Interviewer: The target is the P27 family phage terminase small subunit from Prevotella: MNDLNNKVKKKCKALIKLLQSQNKYTPDLSIQIGILAQLWVKTDSLGQEILSDEHQSVIAEVSREGNPRYGINPLDSLYLMYIDKLQTAIRASGMNTDSKSTIATEDQLNAFMNAIKDD

The starting design is a 72-residue minibinder: MSRFEKRRKLAALRNKRKIYRAHFSLASETLQVYLAAGDGEGAEELIEKLKELIEEIEEIDEEYEEVLEELE

Structure prediction before any mutation:
Amino acid sequence: MNDLNNKVKKKCKALIKLLQSQNKYTPDLSIQIGILAQLWVKTDSLGQEILSDEHQSVIAEVSREGNPRYGINPLDSLYLMYIDKLQTAIRASGMNTDSKSTIATEDQLNAFMNAIKDD
Amino acid sequence: MSRFEKRRKLAALRNKRKIYRAHFSLASETLQVYLAAGDGEGAEELIEKLKELIEEIEEIDEEYEEVLEELE
Repeated sequence: MNDLNNKVKKKCKALIKLLQSQNKYTPDLSIQIGILAQLWVKTDSLGQEILSDEHQSVIAEVSREGNPRYGINPLDSLYLMYIDKLQTAIRASGMNTDSKSTIATEDQLNAFMNAIKDD
Repeated sequence: MSRFEKRRKLAALRNKRKIYRAHFSLASETLQVYLAAGDGEGAEELIEKLKELIEEIEEIDEEYEEVLEELE
């Protein structure tokens, strides 16, 4: 049994529940949900590796002349690409109610947290 | 630490910062999804994650300045 397939199936079910909670689920979305679930699971898996303490963003290289130098770990570039595509897919699905209203700064996070405390 | 090693460390910190900022942006987008769905438990978990990422980015910035001062 492919463990990745099991994770994708679980994510599909979770995404359906999230859409149902917003009254946005229809069976016509099955392909879109499947693609989103795969992308989300792969992005999460790569993130666990990239954000670990063992991960090195810069790797040692040796030039053709034998001199030491450094290069950017290609996994970092891959992770950035996955994040961009995942965010695009989330916005296309309509799961977020306002794609222009994101928390991008500490001040915005603090304002948001104060707002939810009043409830 | 040599000049080469210091410059390598600065490059690593710049890239690490970019990665953590991108993760923050994704977590922020995911928080909006949970809030739209009314999932308070998921939202609280992501709020804690966002706080952690802010602290990590601040630590990266502090270390960057320390290494930069050592080059000068």

Every structure and binding outcome here is a computational prediction, not an assay result.

Is binding to the target preserved in the A12I, E29D, K51W variant?

Designer: No, predicted binding is reduced, so the starting design stays the parent. Binder Ile12 meets target Val58 just as alanine does. The shorter Asp29 keeps the salt bridge to target Arg91, but its hydrogen bond moves from Asn96 to Gln87. Binder Trp51 loses lysine's contact with target Met113. Any of the three could be responsible.

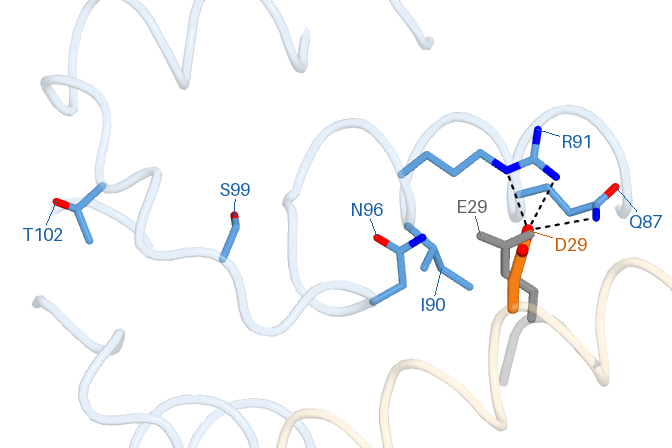
E29D, with the old side chain gray, the new one orange, and target residues including Gln87, Arg91 and Asn96 blue. Only one of the repeated predictions is pictured each time, with dashes for its possible hydrogen bonds; some don't hold up in repeat predictions, and the text doesn't count them.

Interviewer: Could K18E and L35F give the binder a tighter hold?

Designer: No, the modelled hold is looser, and both are dropped. Binder position 18 still lies against target Leu80, and position 35 against Phe112. The contacts don't explain the loss, which could come from the reversed charge or the bulkier ring.

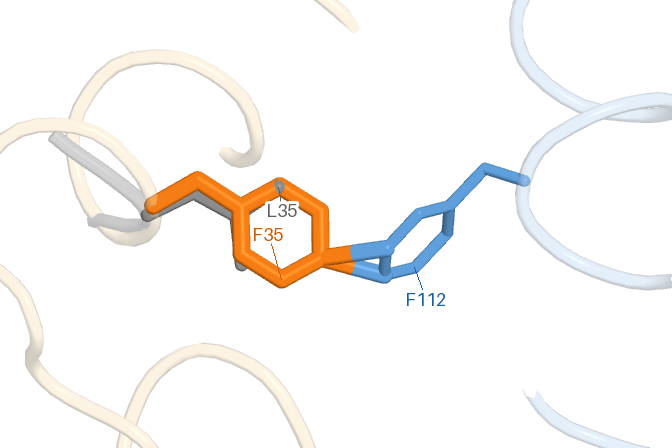
L35F with target Phe112.

Interviewer: Do A11M and I47G compromise binding relative to the parent?

Designer: No, they are a predicted improvement, and this becomes the parent. In the binder's first helix, Ala11 only grazes target Val58, whereas the longer methionine rests on both Val58 and Ile72. In the second helix, Gly47 gives up most of isoleucine's contact with target Phe112 and Met113, though binder Glu44 and Glu48 now reach that target helix. Covering the hydrophobic strand residues plausibly helps, but neither mutation is isolated.

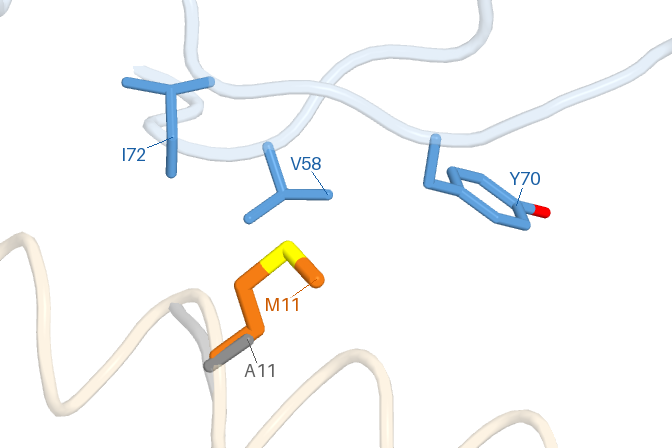
A11M with target Val58, Tyr70 and Ile72.

Interviewer: Would N15R, Y20G and L31N strengthen the binder's grip?

Designer: No, the predicted grip is far weaker, and the parent stays. In the parent, Asn15 hydrogen-bonds to target Asp76, Tyr20 covers target Leu51, and Leu31 lies against target Ile103 and Phe112. The variant cannot be placed reliably on the target, so I can only infer that disturbing these sites together, with a helix-weakening glycine, is too much.

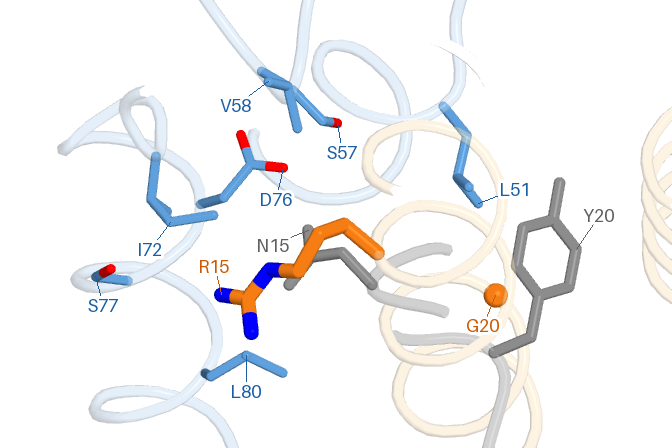
N15R and Y20G with target Leu51, Ser57, Ile72 and Asp76.

Interviewer: Is binding preserved with F4H and E44P?

Designer: Yes, it is essentially preserved in the prediction, and the parent is unchanged. Binder His4 loses phenylalanine's contact with target Tyr70, and Pro44 loses glutamate's with target Ile116. Both contacts lie at the edges of the interface and appear dispensable.

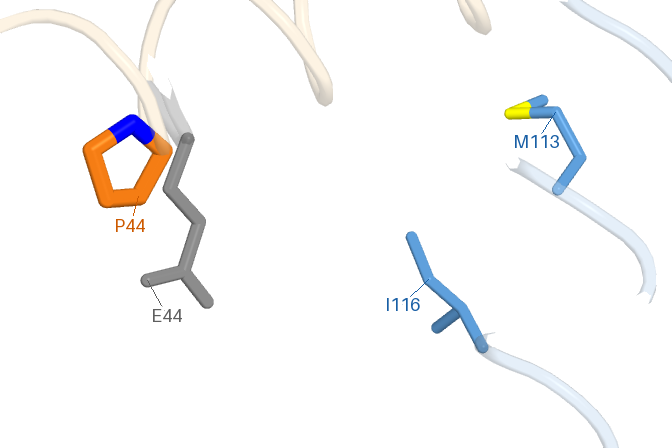
E44P with target Met113 and Ile116.

Interviewer: Could H23Y, L31F and A36N tighten the hold?

Designer: Yes, the computed hold is tighter, and all three carry forward. Binder Ala36 only skims the target, while Asn36 meets target Gln22 and hydrogen-bonds to the backbone of Met95. An amide suits such a loop, where backbone groups can be free to pair. Binder Tyr23 stays on target Leu51 but loses histidine's hydrogen bond to Tyr79, and Phe31 leaves target Ile103 and Phe112 to brush Met113. Asn36 is the most visible gain, though the credit belongs to the set.

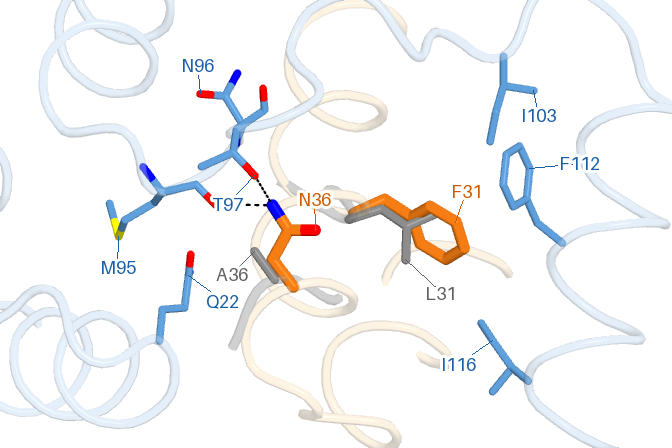
A36N and L31F with target Gln22, Met95, Ile103 and Phe112.

Interviewer: Do F4E, R8I and I54E compromise binding?

Designer: No, the variant is predicted to match the parent, which stays. Binder Glu4 lets go of target Pro68 and Tyr70, while Ile8 keeps arginine's contact with Tyr70 but not Val58. Binder Glu54 brings a negative charge near target Glu106. New contacts elsewhere, with target Leu18 and Phe112, may offset these costs.

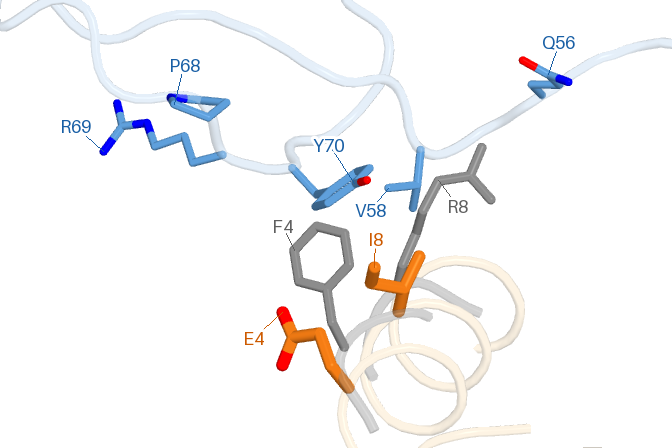
R8I and F4E with target Val58, Pro68 and Tyr70.

Interviewer: Would R8I, Y20R and T30I strengthen the grip?

Designer: Yes, predicted binding strengthens, making this the new parent. Binder Ile8 keeps the contacts with target Val58 and Tyr70. Arg20, like the tyrosine it replaces, lies against target Leu51 and hydrogen-bonds to its backbone. Binder Ile30 adds target Ile90 to threonine's contact with Trp40. A larger, fully nonpolar side chain probably suits that hydrophobic patch, but its effect isn't separated from the others.

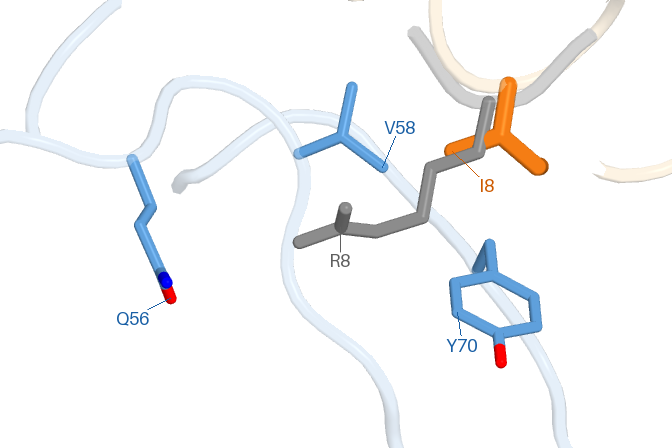
R8I with target Gln56, Val58 and Tyr70.

Interviewer: Does the F31A, N36H variant preserve binding?

Designer: Yes, modelled binding is essentially preserved, and neither mutation is kept. In this parent, Phe31 touches target Ile103 and Phe112, and alanine retains only Phe112. Binder His36 loses the hydrogen bond to target Met95, while Gln32 gains one to target Ser101. Neither the ring nor the Met95 bond looks essential.

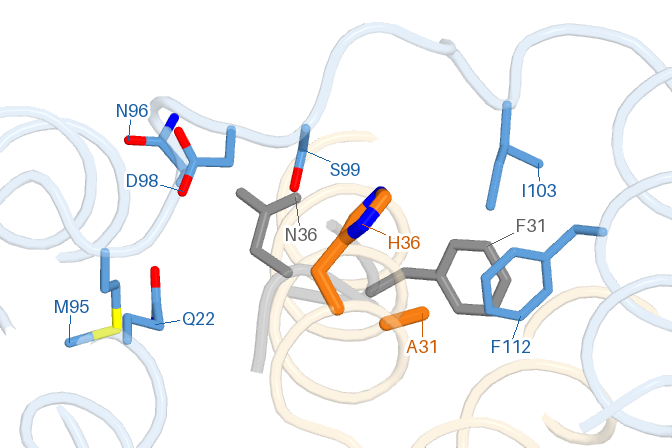
N36H and F31A with target Met95, Ser99, Ile103 and Phe112.

Interviewer: Could F4E, A27V and A37S give a tighter hold?

Designer: No, the expected hold stays similar, so the parent stands. Binder Ser37 keeps alanine's contact with target Leu18 and adds hydrogen bonds to its backbone and to Gln22. Binder Glu4 mostly leaves target Tyr70, and position 27 has no consistent partner either way. New hydrogen bonds may gain little when they replace bonds to water.

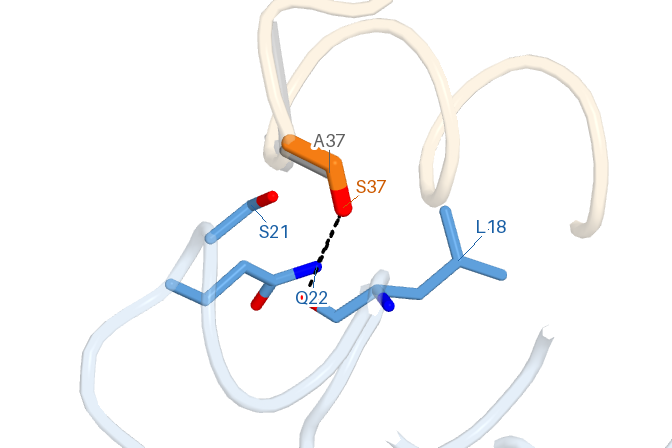
A37S with target Leu18, Ser21 and Gln22.

Interviewer: Does pairing F4E with L53I compromise binding?

Designer: No, predicted binding matches the parent's, and the pair is set aside. Binder Glu4 again loses target Tyr70, while position 53 goes from no lasting contact to grazing target Leu51. The binder's Phe4 ring seems to contribute little.

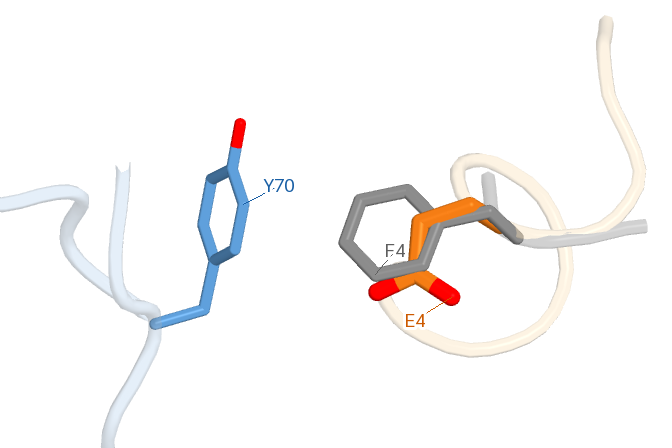
F4E with target Tyr70.

Interviewer: Would S25G and E29D strengthen the grip?

Designer: No, computed binding stays roughly where it is, and the parent remains. Binder Gly25 uses its backbone to keep a hydrogen bond to target Gln87. Asp29, like glutamate, bonds to target Gln87 and forms a salt bridge with Arg91. Those surviving polar links may explain why smaller residues are tolerated.

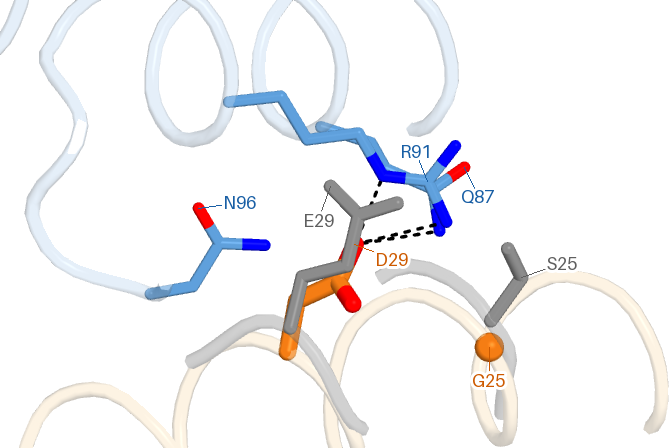
E29D and S25G with target Gln87, Arg91 and Asn96.

Interviewer: Is binding preserved with F24L, L26F and S28H?

Designer: No, it is predicted to fall, and all three are discarded. Binder positions 24 and 28 both skim target Ile103 in the parent; now Leu24 meets target Leu109 and Met113, and His28 meets Phe112. Binder Phe26 adds target Trp40 to leucine's partners, Ile83, Leu86 and Gln87. However, binder Ala22, Tyr23 and Asn36 lose interactions, so the new side chains may shift how the helix sits.

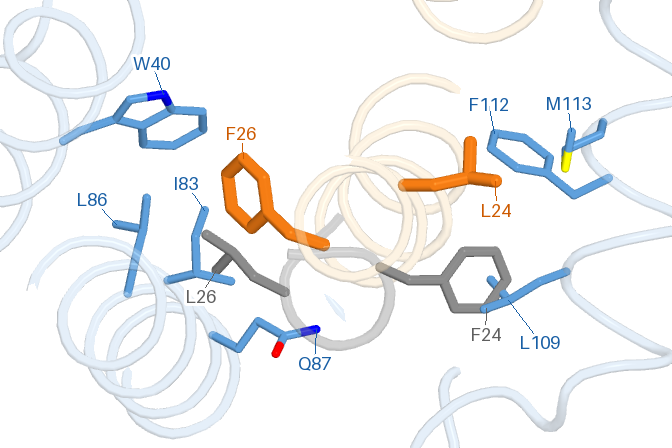
L26F and F24L with target Trp40, Ile83, Leu86, Leu109 and Met113.

Interviewer: Could L26Q and I30L tighten the hold?

Designer: No, the modelled hold loosens, so the parent stays. Binder Gln26 still meets target Ile83, Leu86 and Gln87, and Leu30 still meets target Trp40 and Ile90. With the partners unchanged, I suspect the cost of burying a polar amide among hydrophobic residues, or a poorer shape at position 30.

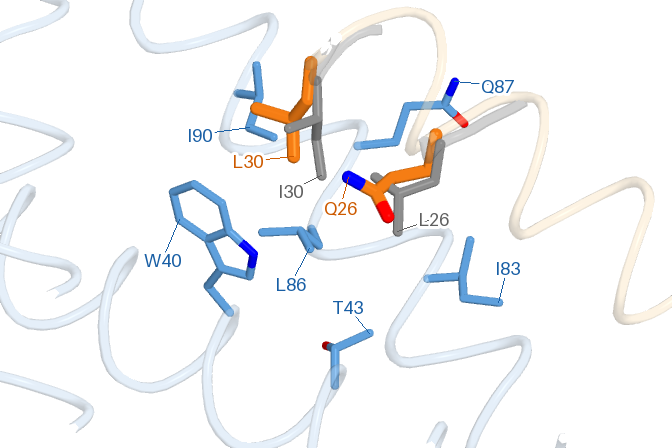
L26Q and I30L with target Trp40, Ile83, Leu86 and Ile90.

Interviewer: Do E29W, V33I and E44Q compromise binding?

Designer: Yes, they compromise predicted binding, and none is kept. Binder Trp29 spreads over target Gln87, Ile90, Arg91 and Asn96 but loses glutamate's salt bridge and hydrogen bond. Binder position 33 moves from target Met95 and Asn96 to Leu18 and Ile90, while binder Ile30 loses Ile90. Position 44 stays marginal. The missing charge pair and local crowding are both plausible causes.

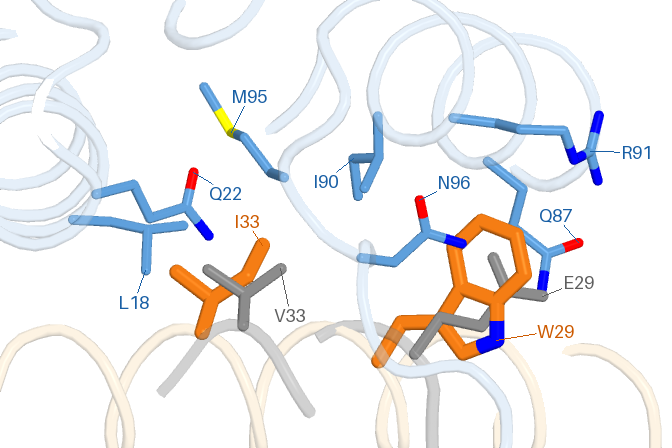
E29W and V33I with target Leu18, Gln87, Ile90, Arg91 and Asn96.

Interviewer: Would Y23L and Q32R strengthen the grip?

Designer: No, the expected grip is about the same, and the parent remains. Binder Leu23 keeps target Leu51 and adds Tyr79 and Ile83, but binder Arg20 comes away from Leu51. Arg32 trades glutamine's hydrogen bond to target Ser99 for contact with Asn96. The gains and losses may cancel.

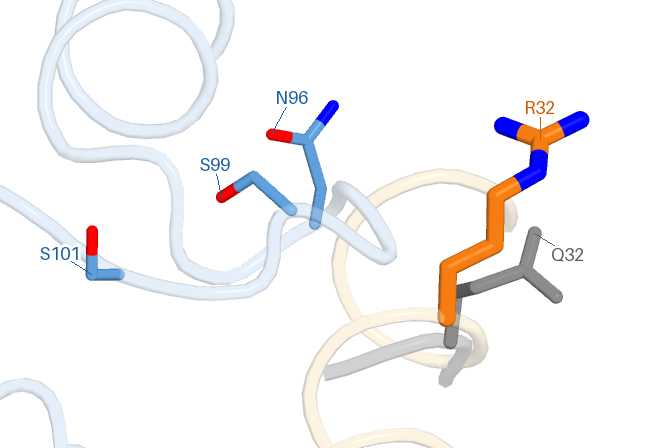
Q32R with target Asn96, Ser99 and Ser101.

Interviewer: Is binding preserved in the S25K, L26D, L35F variant?

Designer: No, predicted binding drops sharply, and the variant is discarded. Binder Lys25 loses serine's hydrogen bond to target Gln87. Asp26 loses target Leu86 and puts a charge against hydrophobic Ile83. Binder Phe35 gains contact with target Phe112, Ala115 and Ile116 without rescuing the design. Burying a carboxylate is a likely cost, consistent with the other losses involving position 26.

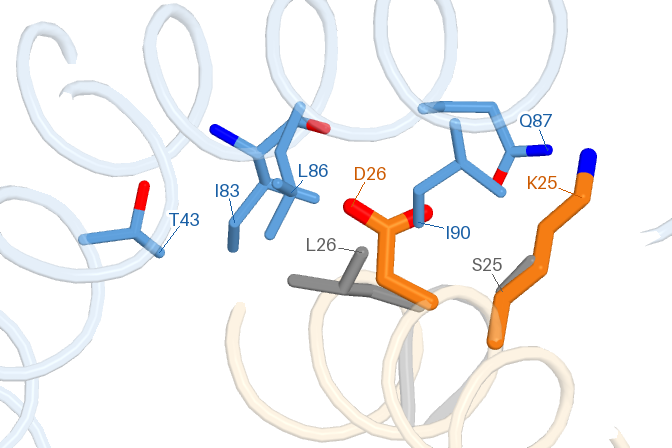
L26D and S25K with target Ile83, Leu86 and Gln87.

Interviewer: Could I8V, F31H and I54K give a tighter hold?

Designer: No, the computed hold stays similar, and the parent is retained. Binder Val8 still reaches target Val58 and Tyr70. His31 loses target Ile103 and Phe112, and Lys54 loses isoleucine's contact with target Glu106, forming no salt bridge despite its opposite charge. These binder positions seem fairly forgiving.

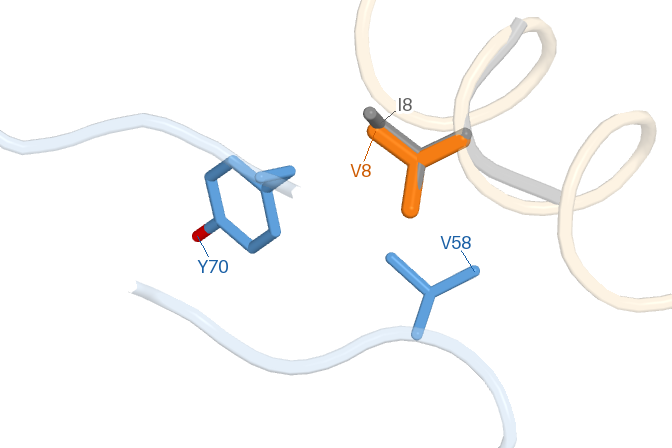
I8V with target Val58 and Tyr70.

Interviewer: Which design is best overall?

Designer: The one carrying R8I, A11M, Y20R, H23Y, T30I, L31F, A36N and I47G. It is predicted to bind far better than the starting design, with a confidently modelled interface: MSRFEKRIKLMALRNKRKIRRAYFSLASEIFQVYLNAGDGEGAEELGEKLKELIEEIEEIDEEYEEVLEELE

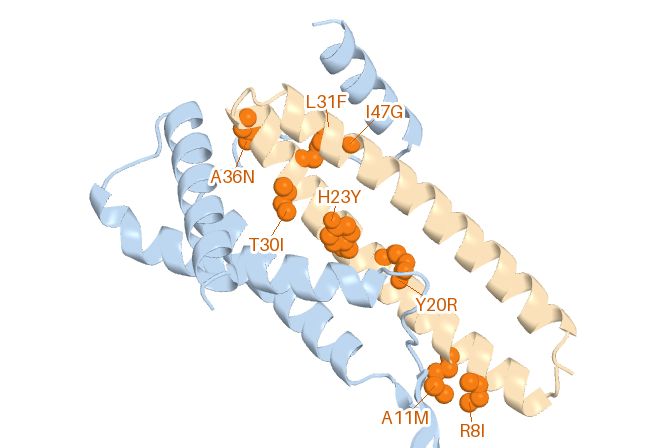
The final complex, with the target pale blue, the binder pale orange, and side chains that differ from the start as orange spheres.

Interviewer: What does this target want from a binder?

Designer: The predictions favor a long first helix with aliphatic side chains at its centre: binder Leu26 against target Ile83 and Leu86, and binder Ile30 against target Trp40 and Ile90. Beside them, they favor an acid at binder position 29 to pair with target Arg91, and a small residue at 25 that can hydrogen-bond to target Gln87.

Toward one end, the favored binder covers target Val58, Tyr70 and Ile72 with nonpolar Ile8 and Met11, bonds Asn15 to target Asp76, and rests Arg20 and Tyr23 on target Leu51. Toward the other, its Val33 and Asn36 meet the target loop around Met95. Binder positions 4, 44 and 54 look permissive, and 31 and 36 accept some substitutions.

The predictions disfavor variants with a polar, charged or aromatic residue at binder position 26, tryptophan at 29, or N15R, Y20G and L31N together. Because the mutations come in groups, these preferences are inferences. Overall, they favor matching the chemistry of each target patch over simply adding contacts.